Designing a nanobody against an archaeal cyclophilin-like protein

A lone proline sits in a loop on a surface crowded with lysines and glutamates. That surface is our site, and it belongs to the cyclophilin TM1367-like domain-containing protein of a Thermoprotei archaeon.

The target sequence: MLLSEKLKVIEVYKGAPEAIRKIIFSNPKYRVEIEIPEEIFDRIGGEEKIAPGHELLFQISSEKIDPKDWDLYAWGLPYIIKEKEEGKKILISMGGLQCIITSSEKIDLKLMEKIYLMIKVL

The starting binder, a nanobody of 118 residues: QVQLVESGGGLVRPGGSLRLSCAASGSNVIISFMGWYRQAPGKQRELVARISYSGRTKYADSVKGRFTISRDNAKNAVYLQMNSLKPEDTAVYYCNAVSLEDDFEDYWGQGTQVTVSS

Predicted starting complex, target first:
């Protein structure tokens, strides 16, 4: 398990073009911005369940996880890791969609090594 | 935005102690790090101590063993216990908070004067 956190939704907005939703969620250790297809966003609860102040579980694993327990299950490749004194910023490609993680804690993500991303709406 | 309110500064004799306090209030910005910087006249602002949300600390070499940083996450407050104070600790002490927005955005208090003098 590379990361497993409960995070609060900060902002939800539509990308351009209109088929993409962008979700920003955070706690004091991690901030995540993720792009998901509008169809998937609607399937996992839409604006009723994913809105500022709502919470979700976010997990990253180097190994495949049983998707039955998760509302969103995807894989990605970290393609940029920016090291900072305060922590790091990691850009992850998910087949044309992006996940950006800003971390104040150590996280063992390696460039171009496949990872699995999971979201559970609470 | 985040507003930081410092307290606890003052005048103390060498060898004395002070405790600085700072609380963050305002907006929905989530604070990751909190800490203290200081600036003496004619010198650059320098890190004194910093503490992460999980409790990891960093101290300037000049204050190790004398100063202790701590944090109350429920109150978004940070504290600096300053013991065995020396004249060279005389400075304006600034509370600092760091969010994860915009690649670690800094917020600053107005500063509180600490004077260590006979």
């Amino acid at each position: 398990m590379l990361l497993s956190e409960k995070l609060k939704v900060i902002e939800v907005y539509k990308g351009a073009p209109e088929a993409i939703r962008k979700i920003i969620f955070s706690n004091p250790k991690y901030r995540v911005e993720i792009e998901i297809p509008e169809e998937i966003f609607d399937r996992i609860g839409g604006e009723e369940k994913i809105a500022p102040g709502h919470e979700l579980l976010f997990q990253i694993s180097s190994e495949k996880i049983d998707p039955k327990d998760w509302d969103l299950y995807a894989w990605g490749l970290p393609y940029i890791i920016k090291e900072k004194e305060e922590g790091k910023k990691i850009l992850i490609s998910m087949g044309g969609l992006q996940c950006i993680i800003t971390s104040s804690e150590k996280i063992d993500l390696k460039l171009m090594e496949k990872i699995y991303l999971m979201i559970k709406v609470l | 935005q985040v507003q930081l309110v410092e307290s606890g500064g003052g005048l103390v004799r060498p060898g004395g102690s002070l405790r600085l306090s700072c609380a963050a209030s305002g907006s929905n910005v989530i604070i990751s790090f909190m800490g203290w910087y200081r600036q003496a006249p004619g010198k650059q602002r320098e890190l004194v101590a910093r503490i992460s949300y999980s409790g990891r600390t960093k101290y300037a070499d000049s204050v190790k063993g004398r100063f202790t940083i701590s944090r109350d996450n429920a109150k978004n407050a940070v504290y600096l216990q300053m013991n065995s104070l020396k004249p060279e600790d005389t400075a304006v002490y600034y509370c600092n908070a760091v969010s994860l927005e915009d690649d670690f955005e800094d917020y600053w208090g107005q500063g509180t004067q600490v004077t260590v003098s006979s």

Residues are numbered sequentially along each chain, with no antibody numbering scheme. Every structure and outcome here comes from computation, and none is measured in an experiment. Each candidate is built on the best design so far, called the template, and compared with it.

We begin in the binder's CDR3, where F104 rests against target K84, E86, G87 and T102. Would you class F104N as affinity-enhancing, affinity-reducing or neutral?

Result: Strongly affinity-reducing, by prediction, and the candidate cannot be placed reliably on the target. A small polar amide probably cannot cover the surface that the ring covers.

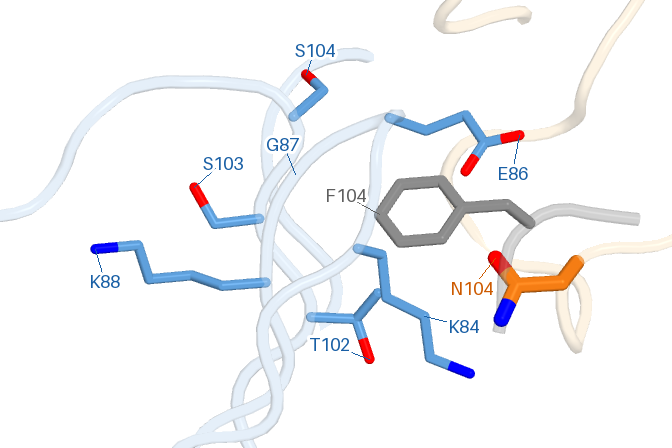
F104N is overlaid on the template's pose near target K84, E86 and T102, with the old side chain gray, the new one orange and target residues blue. These views use one predicted model apiece and draw its polar contacts as dashes; a bond that most other predictions lack is treated as absent in the text.

F104M replaces the same ring, against the same target residues, with a flexible hydrophobic chain. Could you tell me whether it is likely to hurt the interaction?

Result: Yes, it likely hurts a great deal, and no dependable complex is predicted. Hydrophobicity alone seems insufficient here, so the ring's flat, rigid shape may matter.

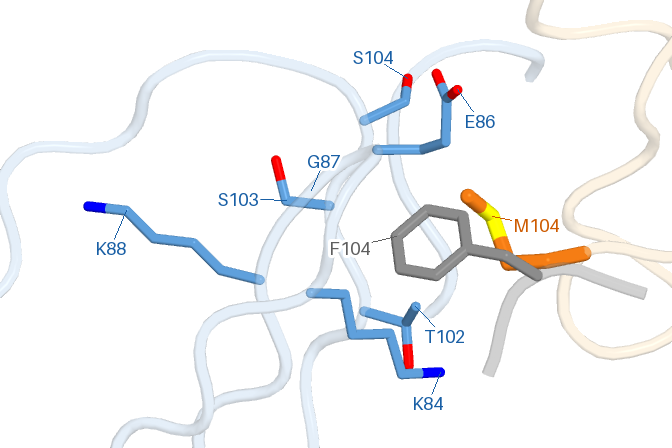
F104M is shown beside target K84, E86, G87 and T102.

Binder F33 in CDR1 lies against target E86 and S104, while binder E101 in CDR3 forms a salt bridge with target R31. Does changing both along with F104, in F33Y+E101Q+F104P, hurt binding?

Result: Yes, predicted binding falls steeply, with no settled arrangement. Losing the ring at 104 could be enough, but we cannot separate the three mutations.

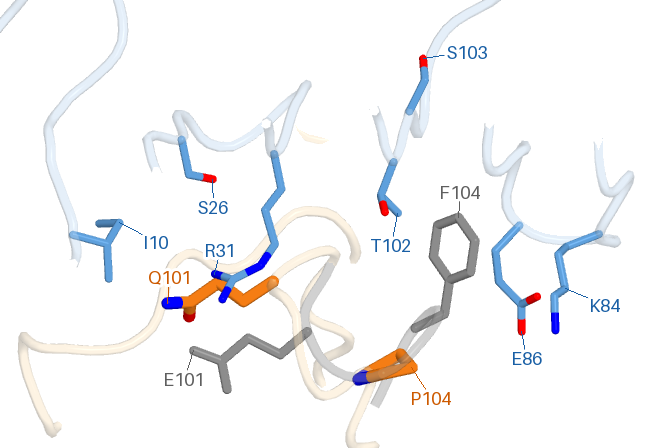
F104P and E101Q are overlaid on the template's pose near target R31, K84, E86 and T102.

In CDR1, binder I30 leans on target S26, N27 and that proline, P28. Does I30D raise, lower or preserve binding?

Result: It lowers predicted binding sharply and leaves the binder's placement uncertain. Aspartate may pay a price for shedding water where it has no positive partner close at hand.

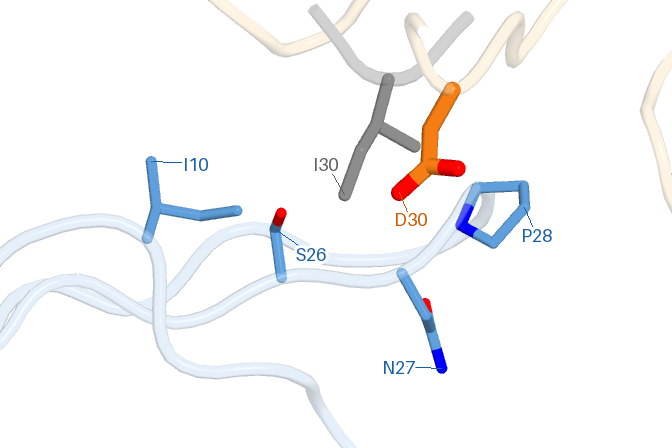
I30D is shown with target I10, S26, N27 and P28.

In CDR2, binder S54 makes a hydrogen bond to target E105. How would you classify the effect of S54K on affinity?

Result: A large predicted reduction, with no trustworthy complex to inspect. Lysine complements glutamate in charge, but it may be too long for a spacing that suits a short hydroxyl.

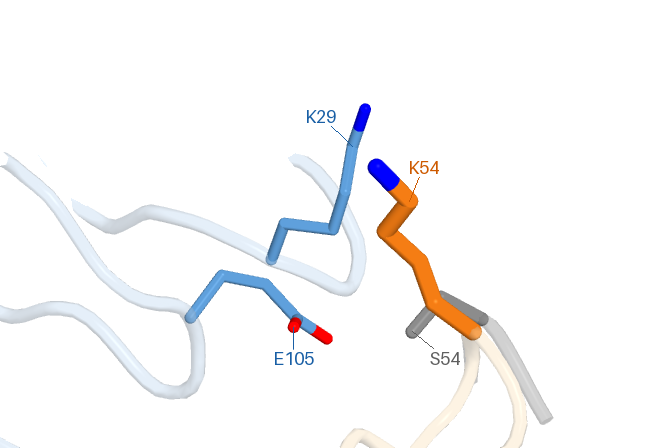
S54K is shown with target K29 and E105.

Binder R50, also in CDR2, only grazes target E85 and E86. Would you expect R50F to harm the interaction?

Result: Yes, the predicted harm is severe, and no clear binding mode emerges. Such light contact hardly explains it, though a positive charge may attract the two glutamates without touching them closely.

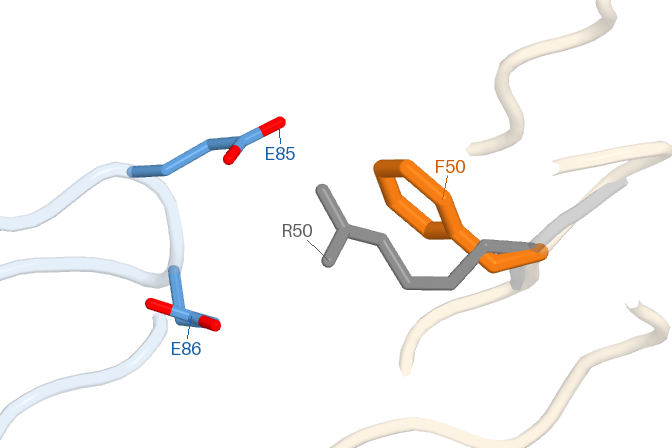
R50F is overlaid on the template's pose beside target E85 and E86.

Binder L100 in CDR3 nestles against target K29, Y30, R31 and T102. F33Y+L100F+E101M enlarges it, adds a hydroxyl to the ring beside target E86 and S104, and removes the charge paired with target R31. Does this hurt binding?

Result: Yes, computed binding is far weaker, and the binder finds no definite position. Crowding at 100 is one possible cause, but any of the three could contribute.

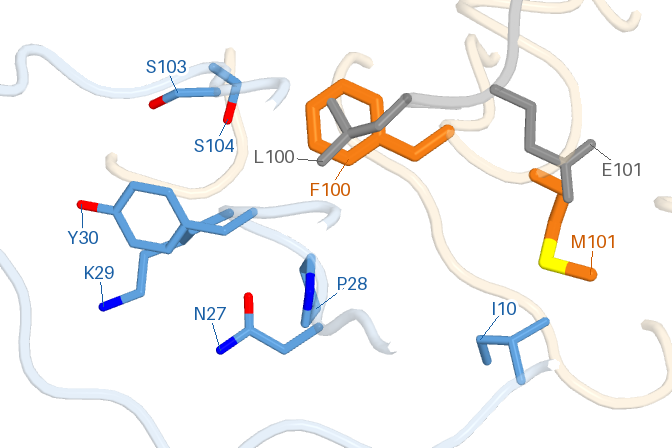
L100F and E101M are shown with target P28, K29, Y30 and S104.

Binder D103 in CDR3 lies against target K84 and forms salt bridges with both K84 and K89. Will D103I raise binding, lower it or preserve it?

Result: It lowers it greatly in the prediction, which offers no reliable complex. Isoleucine gives up the salt bridges and apparently supplies too little in exchange.

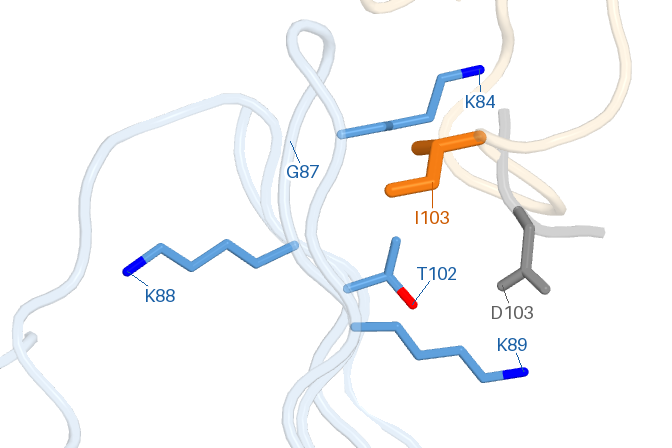
D103I is shown with target K84, K88 and K89.

R50L+D103P+F104S changes the binder's arginine near target E85 and E86, its aspartate paired with K84 and K89, and its ring over G87 and T102. Is that enhancing, reducing or neutral for affinity?

Result: Heavily reducing, as modelled, with the placement unresolved. Each position has already suffered from a different single mutation, and proline may also distort CDR3, so the blame cannot be assigned.

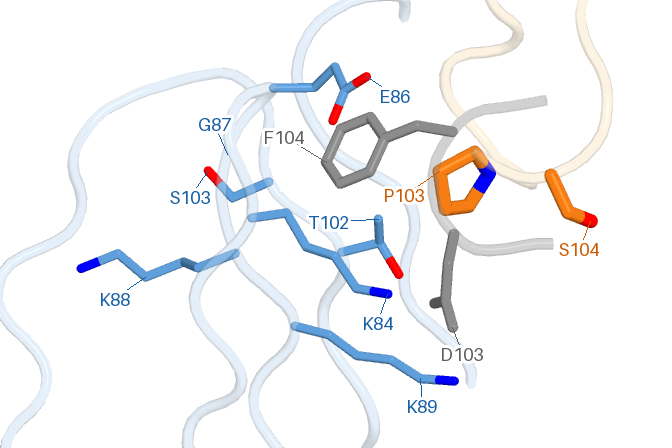
F104S and D103P are overlaid on the template's pose near target K84, E86, K89 and T102.

In CDR2, binder Y53 covers target P28 and K29, while binder R56 hydrogen-bonds to the backbone of target S104 and pairs with target E105. Y53F+R56K+F104W swaps these and the CDR3 ring for close chemical relatives. Do you think it is likely to hurt?

Result: Yes, it is predicted to hurt badly, and no convincing complex forms. Tryptophan may be too bulky, or lysine may miss arginine's hydrogen bonds, but this candidate isolates neither effect.

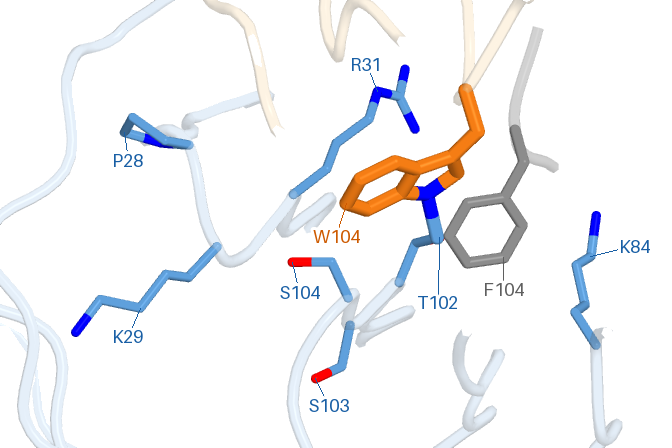
F104W is shown with target K84, T102, S103 and S104.

Our template is still the starting design, with its D103 bridging target K84 and K89. Does D103F hurt binding?

Result: No, it helps predicted binding greatly, and this candidate becomes the template. F103 spreads over target K82, E83, K84, K88 and K89 and makes a backbone hydrogen bond to K84. Elsewhere, binder R50 gains a salt bridge with target E86, and binder F104 gains contact with target S104. Lysines have long hydrocarbon stems beneath their charged tips, and a flat ring plausibly lies across those stems better than branched isoleucine can.

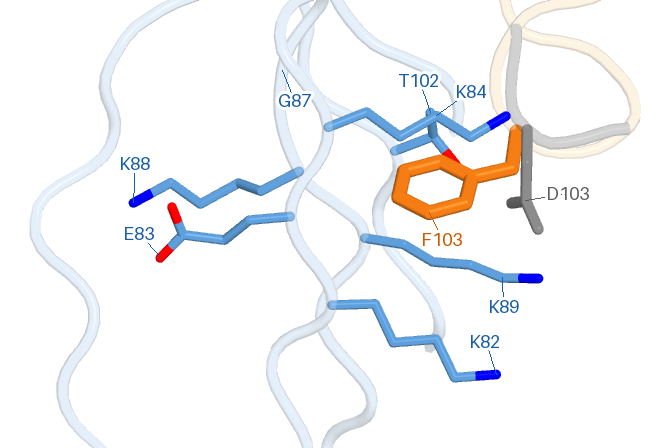
D103F is shown with target K82, E83, K84, K88 and K89.

Binder V98 in CDR3 has no lasting contact with the target. Does V98I, which adds a single carbon, raise, lower or preserve binding?

Result: It raises predicted binding, and I98 joins F103 in the template. The new side chain just brushes target E86. That explains little, although the extra bulk might help support the loop.

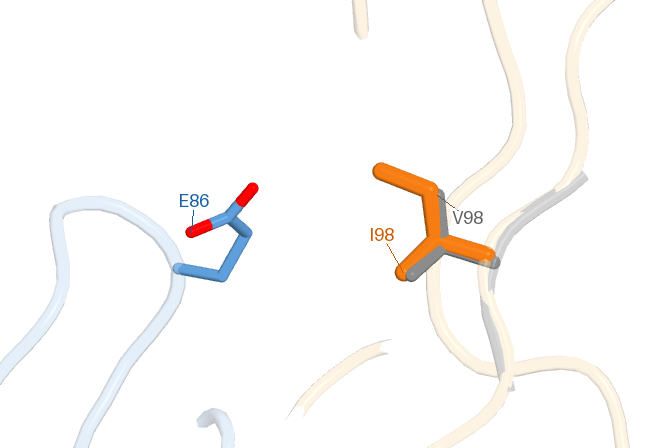
V98I is shown beside target E86.

Binder V29 in CDR1 and the binder's own E105 in CDR3 make no persistent target contact, while binder I30 still rests on target S26, N27 and P28. How would you classify V29A+I30G+E105Q?

Result: Affinity-enhancing, by prediction, and all three mutations enter the template. A29 now settles against target I10, G30 only skims P28, and binder Q105 still has no steady partner. Binder S32 loses its hydrogen bond to target S104, and binder F104 its packing against target K84. Smaller residues may let CDR1 sit differently, though no single mutation can take the credit. Since isoleucine is dispensable here, the trouble with I30D more likely lies in the aspartate itself.

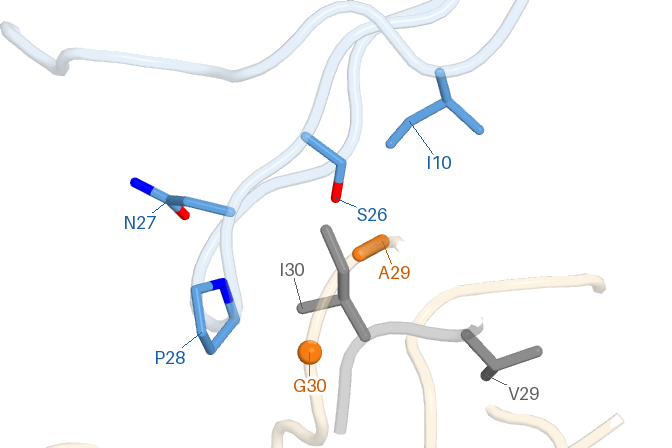
I30G and V29A are shown with target I10, S26, N27 and P28.

G30R+I98V+F103D puts arginine at the binder position skimming target P28, and restores the original residues beside target E86 and over K84 and K89. Could you say whether it is likely to hurt?

Result: Yes, the predicted loss is large, with no credible placement. Undoing two earlier gains probably accounts for much of it, so the arginine's own effect remains unknown.

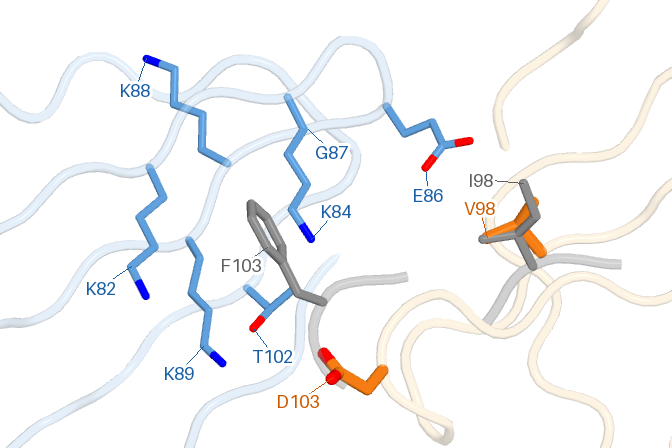
F103D and I98V are shown with target K82, K84, E86 and K89.

The template keeps F103, spread across target K82, E83, K84, K88 and K89. Does F103I hurt binding?

Result: Yes, modelled binding drops sharply and the complex is no longer well defined. Isoleucine has now lost to both aspartate and phenylalanine here, suggesting that the ring's advantage comes from its shape and reach more than from hydrophobicity alone.

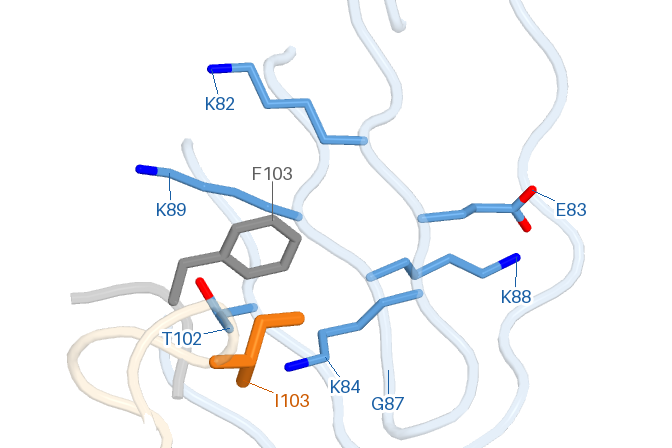
F103I is shown with target K82, E83, K84, K88 and K89.

Binder L100 still sits against target K29, Y30, R31 and T102. Does L100S raise, lower or preserve binding?

Result: It lowers predicted binding by a wide margin, leaving no reliable fit. Short, polar serine probably leaves bare a patch that leucine covers.

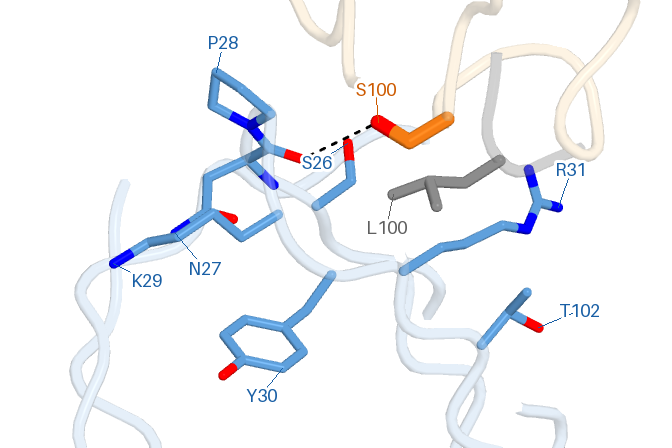
L100S is shown with target K29, Y30, R31 and T102.

In this template, binder F104 contacts target E86, G87, T102 and S104. Is F104V affinity-enhancing, affinity-reducing or neutral?

Result: Strongly affinity-reducing, as computed, with the binder's position in doubt. Like asparagine and methionine, valine seems unable to replace the ring's broad face.

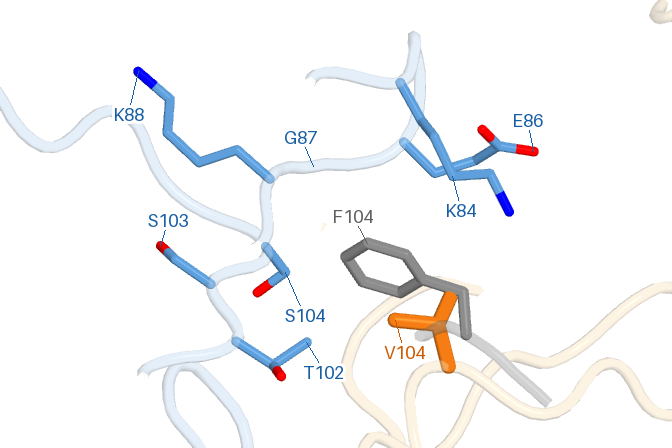
F104V is shown with target E86, G87, T102 and S104.

The best design overall carries V29A+I30G+V98I+D103F+E105Q. It is predicted to bind far better than the starting nanobody, and its interface is modelled with confidence.

Its sequence: QVQLVESGGGLVRPGGSLRLSCAASGSNAGISFMGWYRQAPGKQRELVARISYSGRTKYADSVKGRFTISRDNAKNAVYLQMNSLKPEDTAVYYCNAISLEDFFQDYWGQGTQVTVSS

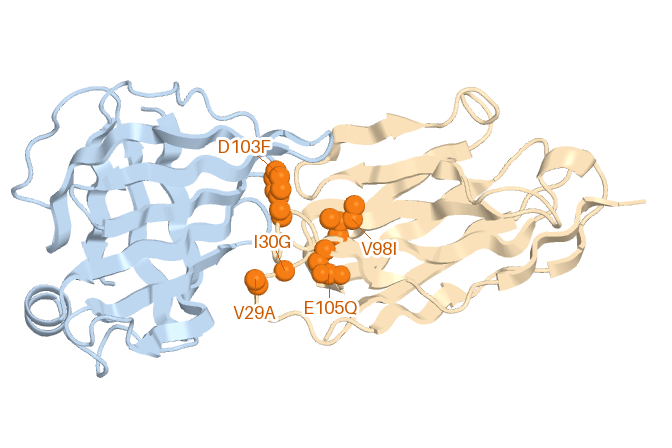
The whole final complex is shown with the target pale blue, the binder pale orange and the side chains that differ from the start as orange spheres.

So what does this target want from a binder? Although its surface is highly charged, the predictions favor a CDR3 with well-fitted nonpolar side chains: leucine at 100 against target K29, Y30, R31 and T102, phenylalanine at 103 across the lysine-rich strands, and phenylalanine at 104 over target G87 and T102. Isoleucine at binder position 98 is preferred to valine.

Around that core, the favored design matches charges and hydrogen bonds through CDR2. Binder R50 pairs with target E85 and E86, binder K58 with target E85, and binder S54 and R56 with target E105. The binder's F33 and Y53 add aromatic packing, though neither is tested alone. In CDR1, small residues at 29 and 30 are favored as a package with E105Q, while binder N28 makes a backbone hydrogen bond to target K8 and binder S32 bonds to the backbone of target P28.

The predictions argue against giving up either CDR3 phenylalanine, shrinking L100 to serine, putting aspartate at binder position 30, lengthening S54 to lysine, or trading R50 for a hydrophobic residue. At these positions, a side chain's shape appears to count as much as its charge.